A helical minibinder for a staphylococcal DUF1542 domain

The target was a DUF1542 domain-containing protein from Staphylococcus, and the sequence used may represent one domain of it.

Target: MSQATKDAQVDQNKENGIHELETIHAHPTKKAEAIHAVREKVKSQNDLITNNNDATDEEKEVPKNLLEASKIKTISSINQAQTNAQVDNVKSKAITAISAINAQPHKRQDAINSLIA

Starting binder, 79 residues: DEEEEEEFSEDDEELLRIIRRTIELLFKRYDKNSPQFKQARRIAVQILDFFIRFHANDDSPEARELVRILKEFKRKLVS

Here is the predicted structure of the unmutated complex.
Amino acid sequence: MSQATKDAQVDQNKENGIHELETIHAHPTKKAEAIHAVREKVKSQNDLITNNNDATDEEKEVPKNLLEASKIKTISSINQAQTNAQVDNVKSKAITAISAINAQPHKRQDAINSLIA
Amino acid sequence: DEEEEEEFSEDDEELLRIIRRTIELLFKRYDKNSPQFKQARRIAVQILDFFIRFHANDDSPEARELVRILKEFKRKLVS
Repeated sequence: MSQATKDAQVDQNKENGIHELETIHAHPTKKAEAIHAVREKVKSQNDLITNNNDATDEEKEVPKNLLEASKIKTISSINQAQTNAQVDNVKSKAITAISAINAQPHKRQDAINSLIA
Repeated sequence: DEEEEEEFSEDDEELLRIIRRTIELLFKRYDKNSPQFKQARRIAVQILDFFIRFHANDDSPEARELVRILKEFKRKLVS
């Protein structure tokens, strides 16, 4: 029960005040959470590329480089953001762009071309 | 002691190096007639557009120069 029930179980009033201030200025915790989400998404996409049995190692290198470039640019942009709204916007756009990076050329193409097999 | 090229941040310089290497790999190592080449090129253009849009409202000389270089890379990819 040491779940810190007596911790700063901050009342809603206190959190409401902090929330209002955080929407005006980018909070370090919001930046850290956004960066973590971006890193997790990049890792997930990287794993999908790695596990693509139809791509060569060289064909995997291009999308992996694009993921790394996207990670670098996105984290830099999050760190420069001035408001929590800007952090959320950068994160959202980055995750959309990262999700489009793939390397499934042969197997997906074969399924499309091979009719209904 | 650091008089150099502060035109770009260290992150943006690394970004440009990765993109330049990626374009080299695309043209040198892929079969240019393959769907894999066409798809990889399309994704690269989409990501370059994404980076350019980060600076859509940034009038600083550094952002303008970065955008100019990114557009040159796009043009090379589609030419």

The site was largely helical. In the starting complex, binder helix 1 lay along the target from E58 to K73, while helix 2 reached from target L66 and K73 across to the stretch from K93 to H106. All structures and outcomes here were computed rather than measured, so every ranking is a prediction of binding drawn from a modelled interface. Each variant carried several swaps in the binder and was compared with the parent, the best design up to that point.

1. The first variant combined D11E, D12F, L25K and F51M. Binder D11 had touched target I72, D12 had paired with target K73, L25 had lain against target E61, and F51 had covered target A69, S70 and K73. It ranked far worse, and no reliable binding arrangement emerged. Losing the salt bridge and an aromatic contact together may have been costly.

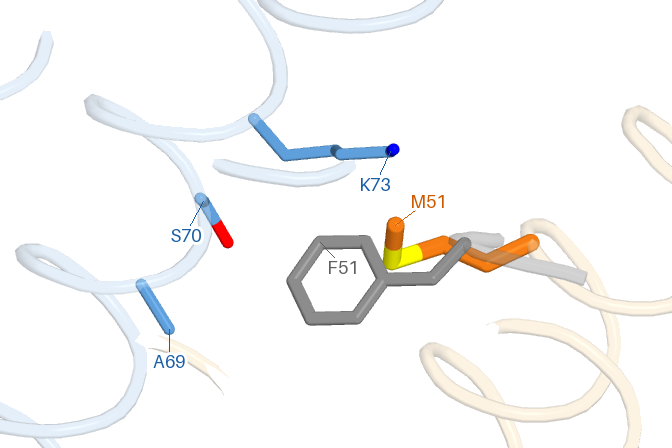
F51M laid onto the parent's pose, with the old side chain gray, the new one orange, and target A69, S70 and K73 blue. Only one of the repeated predictions is pictured each time, with dashes for its possible hydrogen bonds; the text counts only contacts that most of the models share.

2. I18Y and L25M changed residues touching target N65, E68 and E61, while F50L and F51Y changed the rings against target K93, A94 and A97 and target A69, S70 and K73. The ranking fell sharply. Binder Y18 and M25 gained contacts and Y51 hydrogen-bonded to the target S70 backbone, but L50 retained only target K93. Leucine probably covered the two alanines less well than a flat ring.

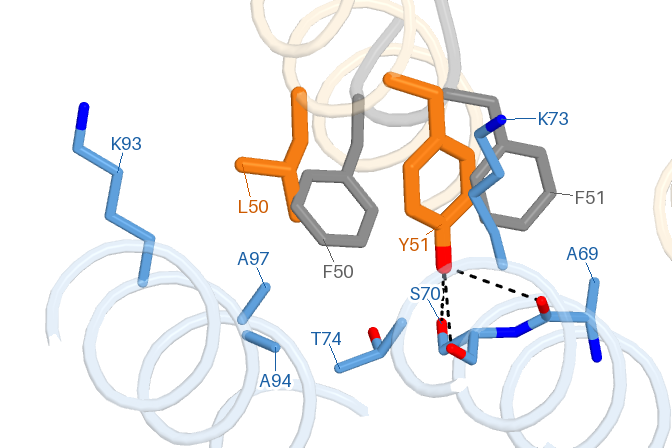
F51Y and F50L beside target S70, K73, K93, A94 and A97.

3. E14I, A44W, H55Q and L66D were made together. Binder E14 had touched target I72, A44 target L66, and H55 had hydrogen-bonded to target K73, which the binder's own L66, in helix 3, only grazed. This variant ranked far worse and could not be placed with confidence. Tryptophan may have overfilled the alanine's space, or aspartate may have disturbed the binder's fold.

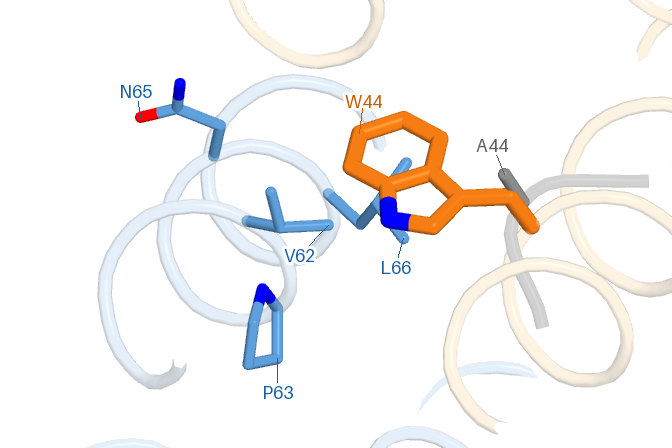
A44W laid onto the parent's pose, near target V62, P63 and L66.

4. The next swaps were T22Y, R29N and I43Q. Binder T22 had touched target V62, N65 and L66, hydrogen-bonding to N65; R29 had paired with target E58; and I43 had rested on target L66 and I101. The variant ranked better and became the parent, carrying all three forward. Binder Y22 lay on target V62 and L66, N29 hydrogen-bonded to target H106 and K107, and Q43 to target A100 and N102. Amides suit exposed loop backbone, and these bonds plausibly outweighed the lost salt bridge, though no swap was tested alone.

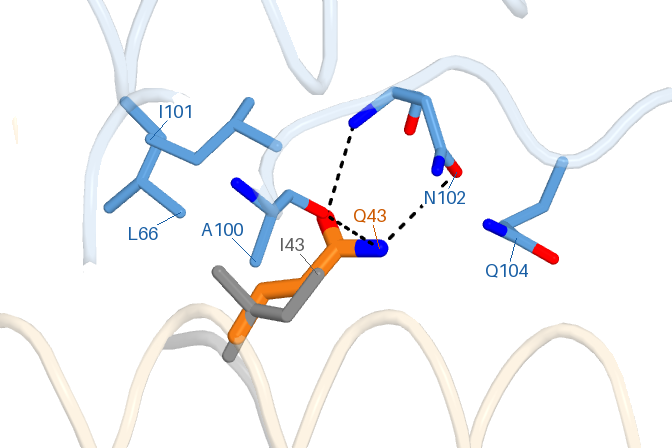
I43Q near target A100, I101 and N102, with the old binder laid onto the new pose.

5. L15Q, Y30I, A44Q and F54Y altered both helices and their connecting loop. Binder L15 had touched target A69 and K73, Y30 target Q104 and H106, A44 target L66, and F54 target K73, S77 and V90. A far worse ranking followed, without a trustworthy pose. Likely costs were polar groups at nonpolar contacts and the loss of Y30's hydrogen bond to the target Q104 backbone.

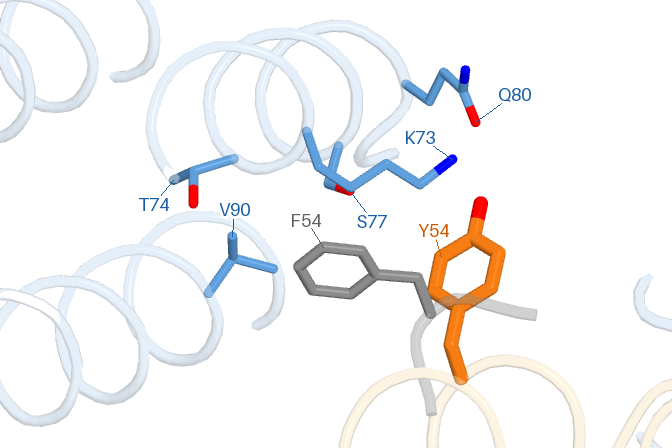
F54Y laid onto the parent's pose, beside target K73, S77 and V90.

6. L25N, Q36L, A40H and A44I replaced residues that had met, respectively, target E61, Q104 and H106, Q104 (faintly), and L66. The result ranked far worse. The binder shifted: its L36 reached target Q109 and H40 target Q104, but N25 and I44 made only glancing contact. Added bulk at positions 40 and 44 may have pushed the helices out of place.

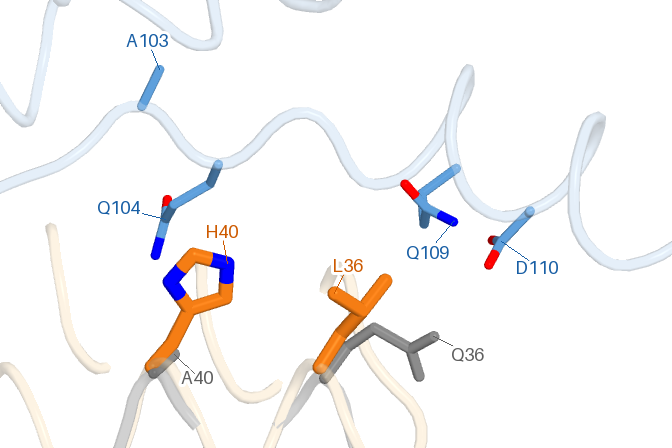
Q36L and A40H near target Q104 and Q109, with the old binder laid onto the new pose.

7. L15W, Q43E and F50E changed the leucine on target A69 and K73, the glutamine bonded to target A100 and N102, and the ring on target V90, K93 and A94. The variant fell far below the parent. Binder W15 gained contacts and E50 formed a salt bridge with target K93, but E50 left the neighboring nonpolar surface and E43 made no hydrogen bonds. Unlike glutamine, a charged glutamate side chain cannot donate to backbone carbonyls, which probably mattered.

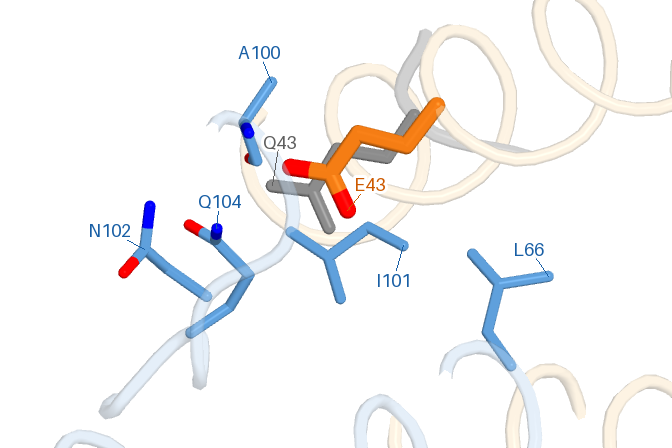
Q43E beside target A100, I101 and N102.

8. I19Y, Q43D and I47Y came next. Binder I19 had brushed target A69, Q43 had bonded to target A100 and N102, and I47 had sat against target L66, A97 and I101. This combination ranked far worse, with its placement uncertain. Tyrosine was perhaps too large for the hydrophobic center, while aspartate lacked glutamine's reach and donor group.

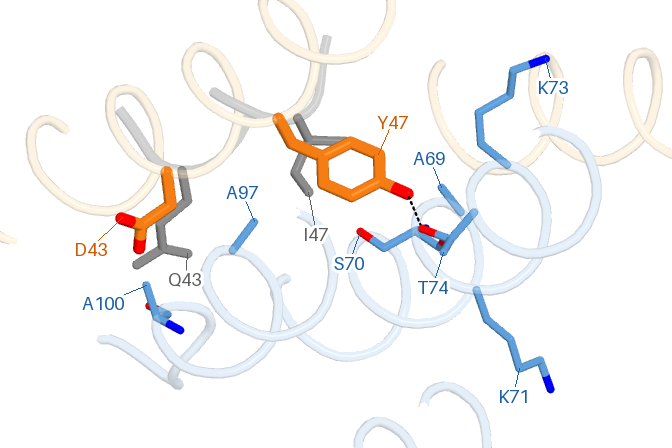
I47Y and Q43D, with target S70, K73, A97 and A100.

9. L15V, Q43M and F51Y revisited the residues facing target A69 and K73, A100 to N102, and S70 and K73. The ranking was far worse. Binder V15 kept its contacts and Y51 hydrogen-bonded to target S70 and T74, but M43 offered only packing, and N29 lost its bonds to target H106 and K107. This parent seemed to depend on its polar attachment to the target loop.

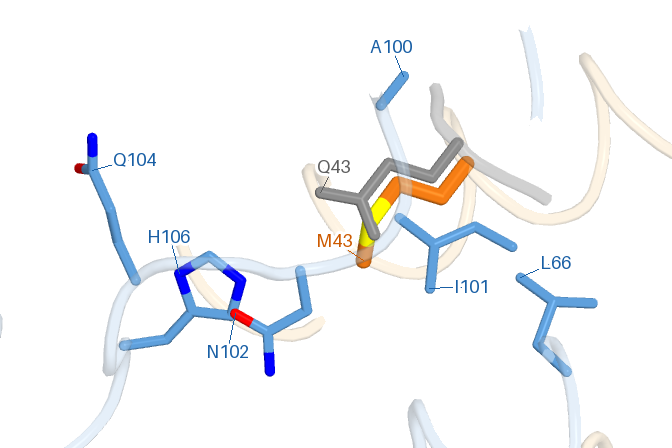
Q43M beside target A100, I101 and N102.

10. D11N, L26E, A44E and F50I replaced residues resting on target I72, V62, L66, and the V90, K93 and A94 patch, respectively. They gave a far worse ranking and no dependable pose. Two carboxylates facing hydrocarbon side chains would be costly to strip of water, a plausible cause.

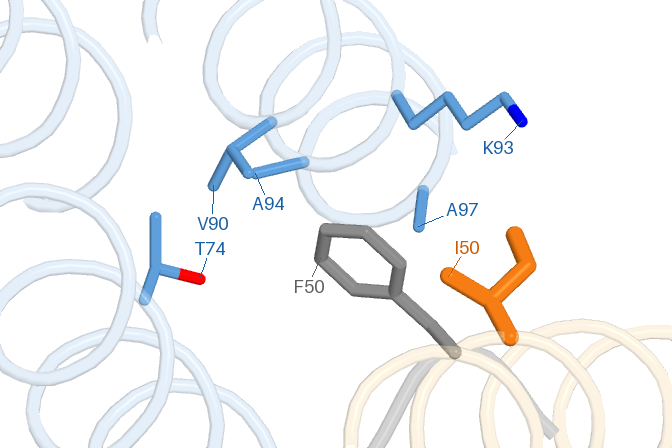
F50I laid onto the parent's pose, near target V90, K93 and A94.

11. L15I, I18V, Y22F and H55Y were combined. Binder L15 had touched target A69 and K73, I18 target N65, E68 and A69, and Y22 target V62 and L66; H55 had hydrogen-bonded to target K73. The variant ranked far worse. In a shifted pose, binder F22 added target P63 and Q104, while Y55 lost the hydrogen bond and D11 and E14 left target I72. With both gains and losses, the contacts did not explain so large a drop.

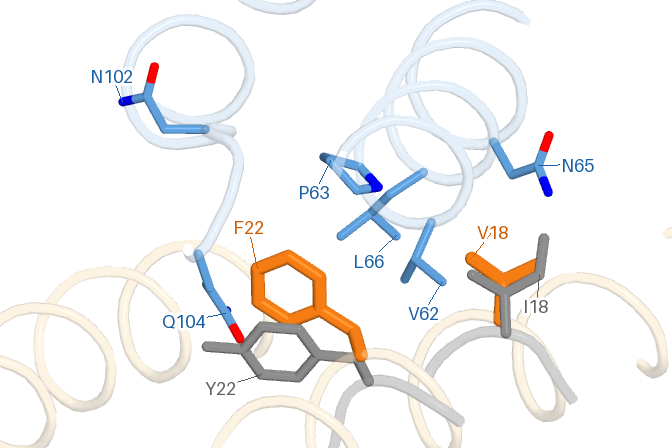
Y22F and I18V near target V62, N65 and L66, with the old binder laid onto the new pose.

12. N29Y and Y30R changed the residues hydrogen-bonded to target H106, K107 and Q104, and F51W enlarged the ring on target S70 and K73. These ranked far below the parent. The binder moved, its Y29 lying on target Q104 and H106 and R30 reaching target D110, while W51 gained no partners. Giving up the earlier loop hydrogen bonds probably contributed.

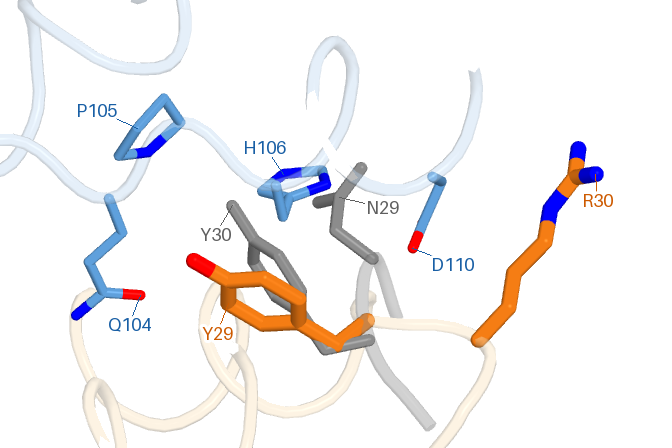
N29Y and Y30R near target Q104, H106 and D110, with the old binder laid onto the new pose.

13. D12S, Q36N, F54Y and L66E followed. Binder D12 had paired with target K73, Q36 had touched target Q104 and H106, F54 target K73, S77 and V90, and the binder's L66 had skimmed target K73. The outcome was far worse. The pose shifted, binder E66 took over the salt bridge, N36 bonded to target H106, and Y54 bonded to target S77 but left K73 and V90. The new polar links apparently did not repay the lost packing.

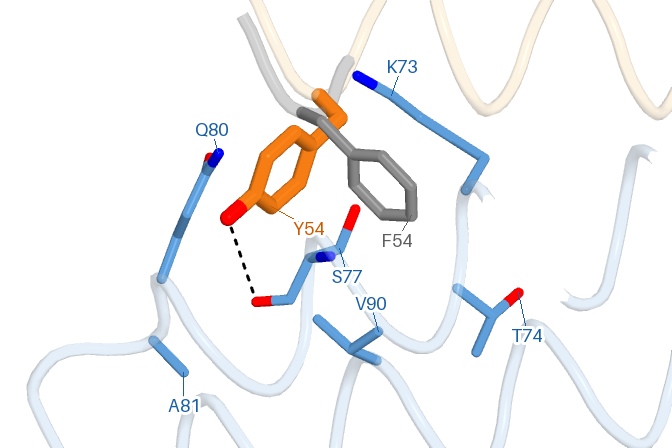
F54Y beside target K73, S77 and V90.

14. D12E and F54L changed the salt-bridge partner of target K73 and the ring on target K73, S77 and V90, while N57I changed a loop residue with no steady contact. The ranking was essentially unchanged, and the parent stayed. Binder L54 kept all three partners, while E12 and I57 held none. Leucine evidently sufficed at 54, and the salt bridge appeared dispensable here.

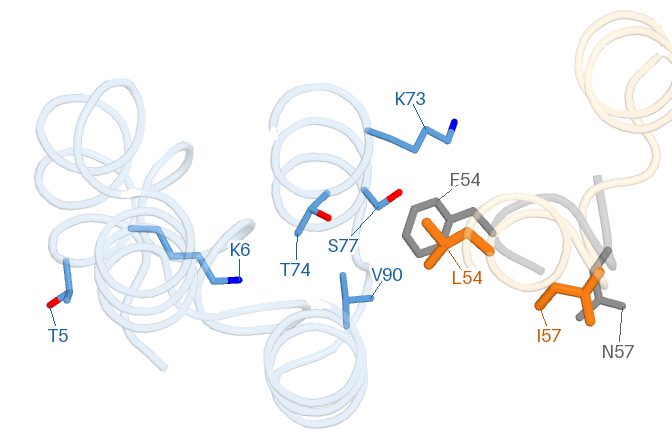
F54L and N57I, with target K73, S77 and V90.

15. L25I, Q39K, A44F and N57S replaced residues touching target E61, Q104, L66 and nothing steadily, respectively. This variant ranked far worse. The binder shifted, its I25 moving to target V62, K39 losing contact, and F44 remaining on target L66. Helix 1 let go of target I72, and binder L15 left target A69. Bulk at 44 may again have displaced the binder.

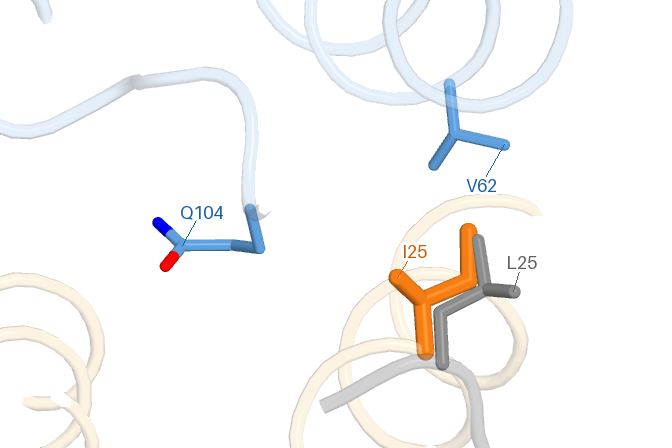
L25I near target V62 and Q104, with the old binder laid onto the new pose.

16. I18A, Q36P, F51L and F54L were made together. Binder I18 had touched target N65, E68 and A69, Q36 target Q104 and H106, F51 target S70 and K73, and F54 target K73, S77 and V90. The variant ranked better, and all four swaps were kept. In a new pose, binder A18 met target N65 and L66, P36 met target I112, L51 only grazed target S70, and L54 retained target K73. Binder I19 gained target L66, and R21 paired with target E58. Smaller side chains may have let the helices settle differently, but no single swap could be credited.

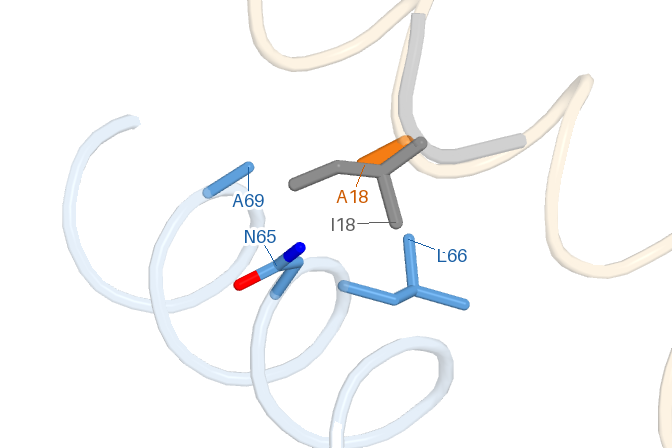
I18A near target N65, L66 and A69, with the old binder laid onto the new pose.

Variant 16 was the best design overall and ranked far better than the start, with a confidently predicted interface. It carried I18A, T22Y, R29N, Q36P, I43Q, F51L and F54L.

Final binder: DEEEEEEFSEDDEELLRAIRRYIELLFKNYDKNSPPFKQARRQAVQILDFLIRLHANDDSPEARELVRILKEFKRKLVS

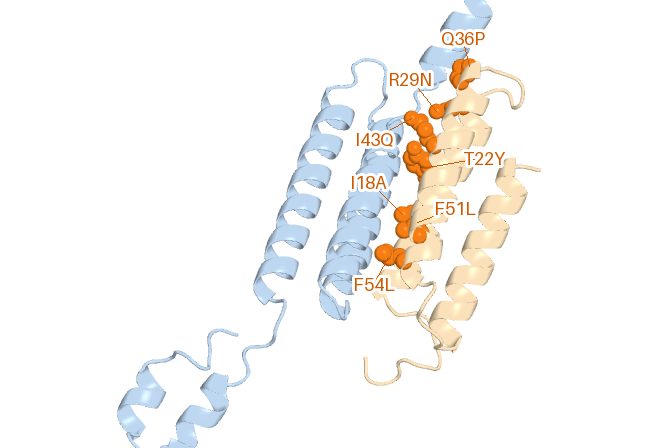
The final complex, with the target pale blue, the binder pale orange, and side chains that differ from the start as orange spheres.

The predictions favored a nonpolar center on target V62, L66 and I101, covered by binder A18, I19, Y22 and I47. Beside it, they favored leucine at 15 against target A69 and K73, and phenylalanine at 50 across target K93, A94 and A97. The target stretch from N102 to Q109 suited hydrogen-bonding side chains, supplied by binder Y22, N29, Y30, S34 and Q39. Glutamine at 43 fared better than acids or methionine, although in the final pose it only rested on target A100. Salt bridges from binder D12 to target K73 and from R21 to target E58 flanked the center.

The predictions disfavored anything larger than alanine at 44, tyrosine or tryptophan at 51, tyrosine at 54, and charges facing nonpolar patches. Because swaps always came in groups, these are patterns rather than isolated effects. Across them, modest side chains that fitted the surface were generally favored over added bulk, even when that bulk brought new contacts.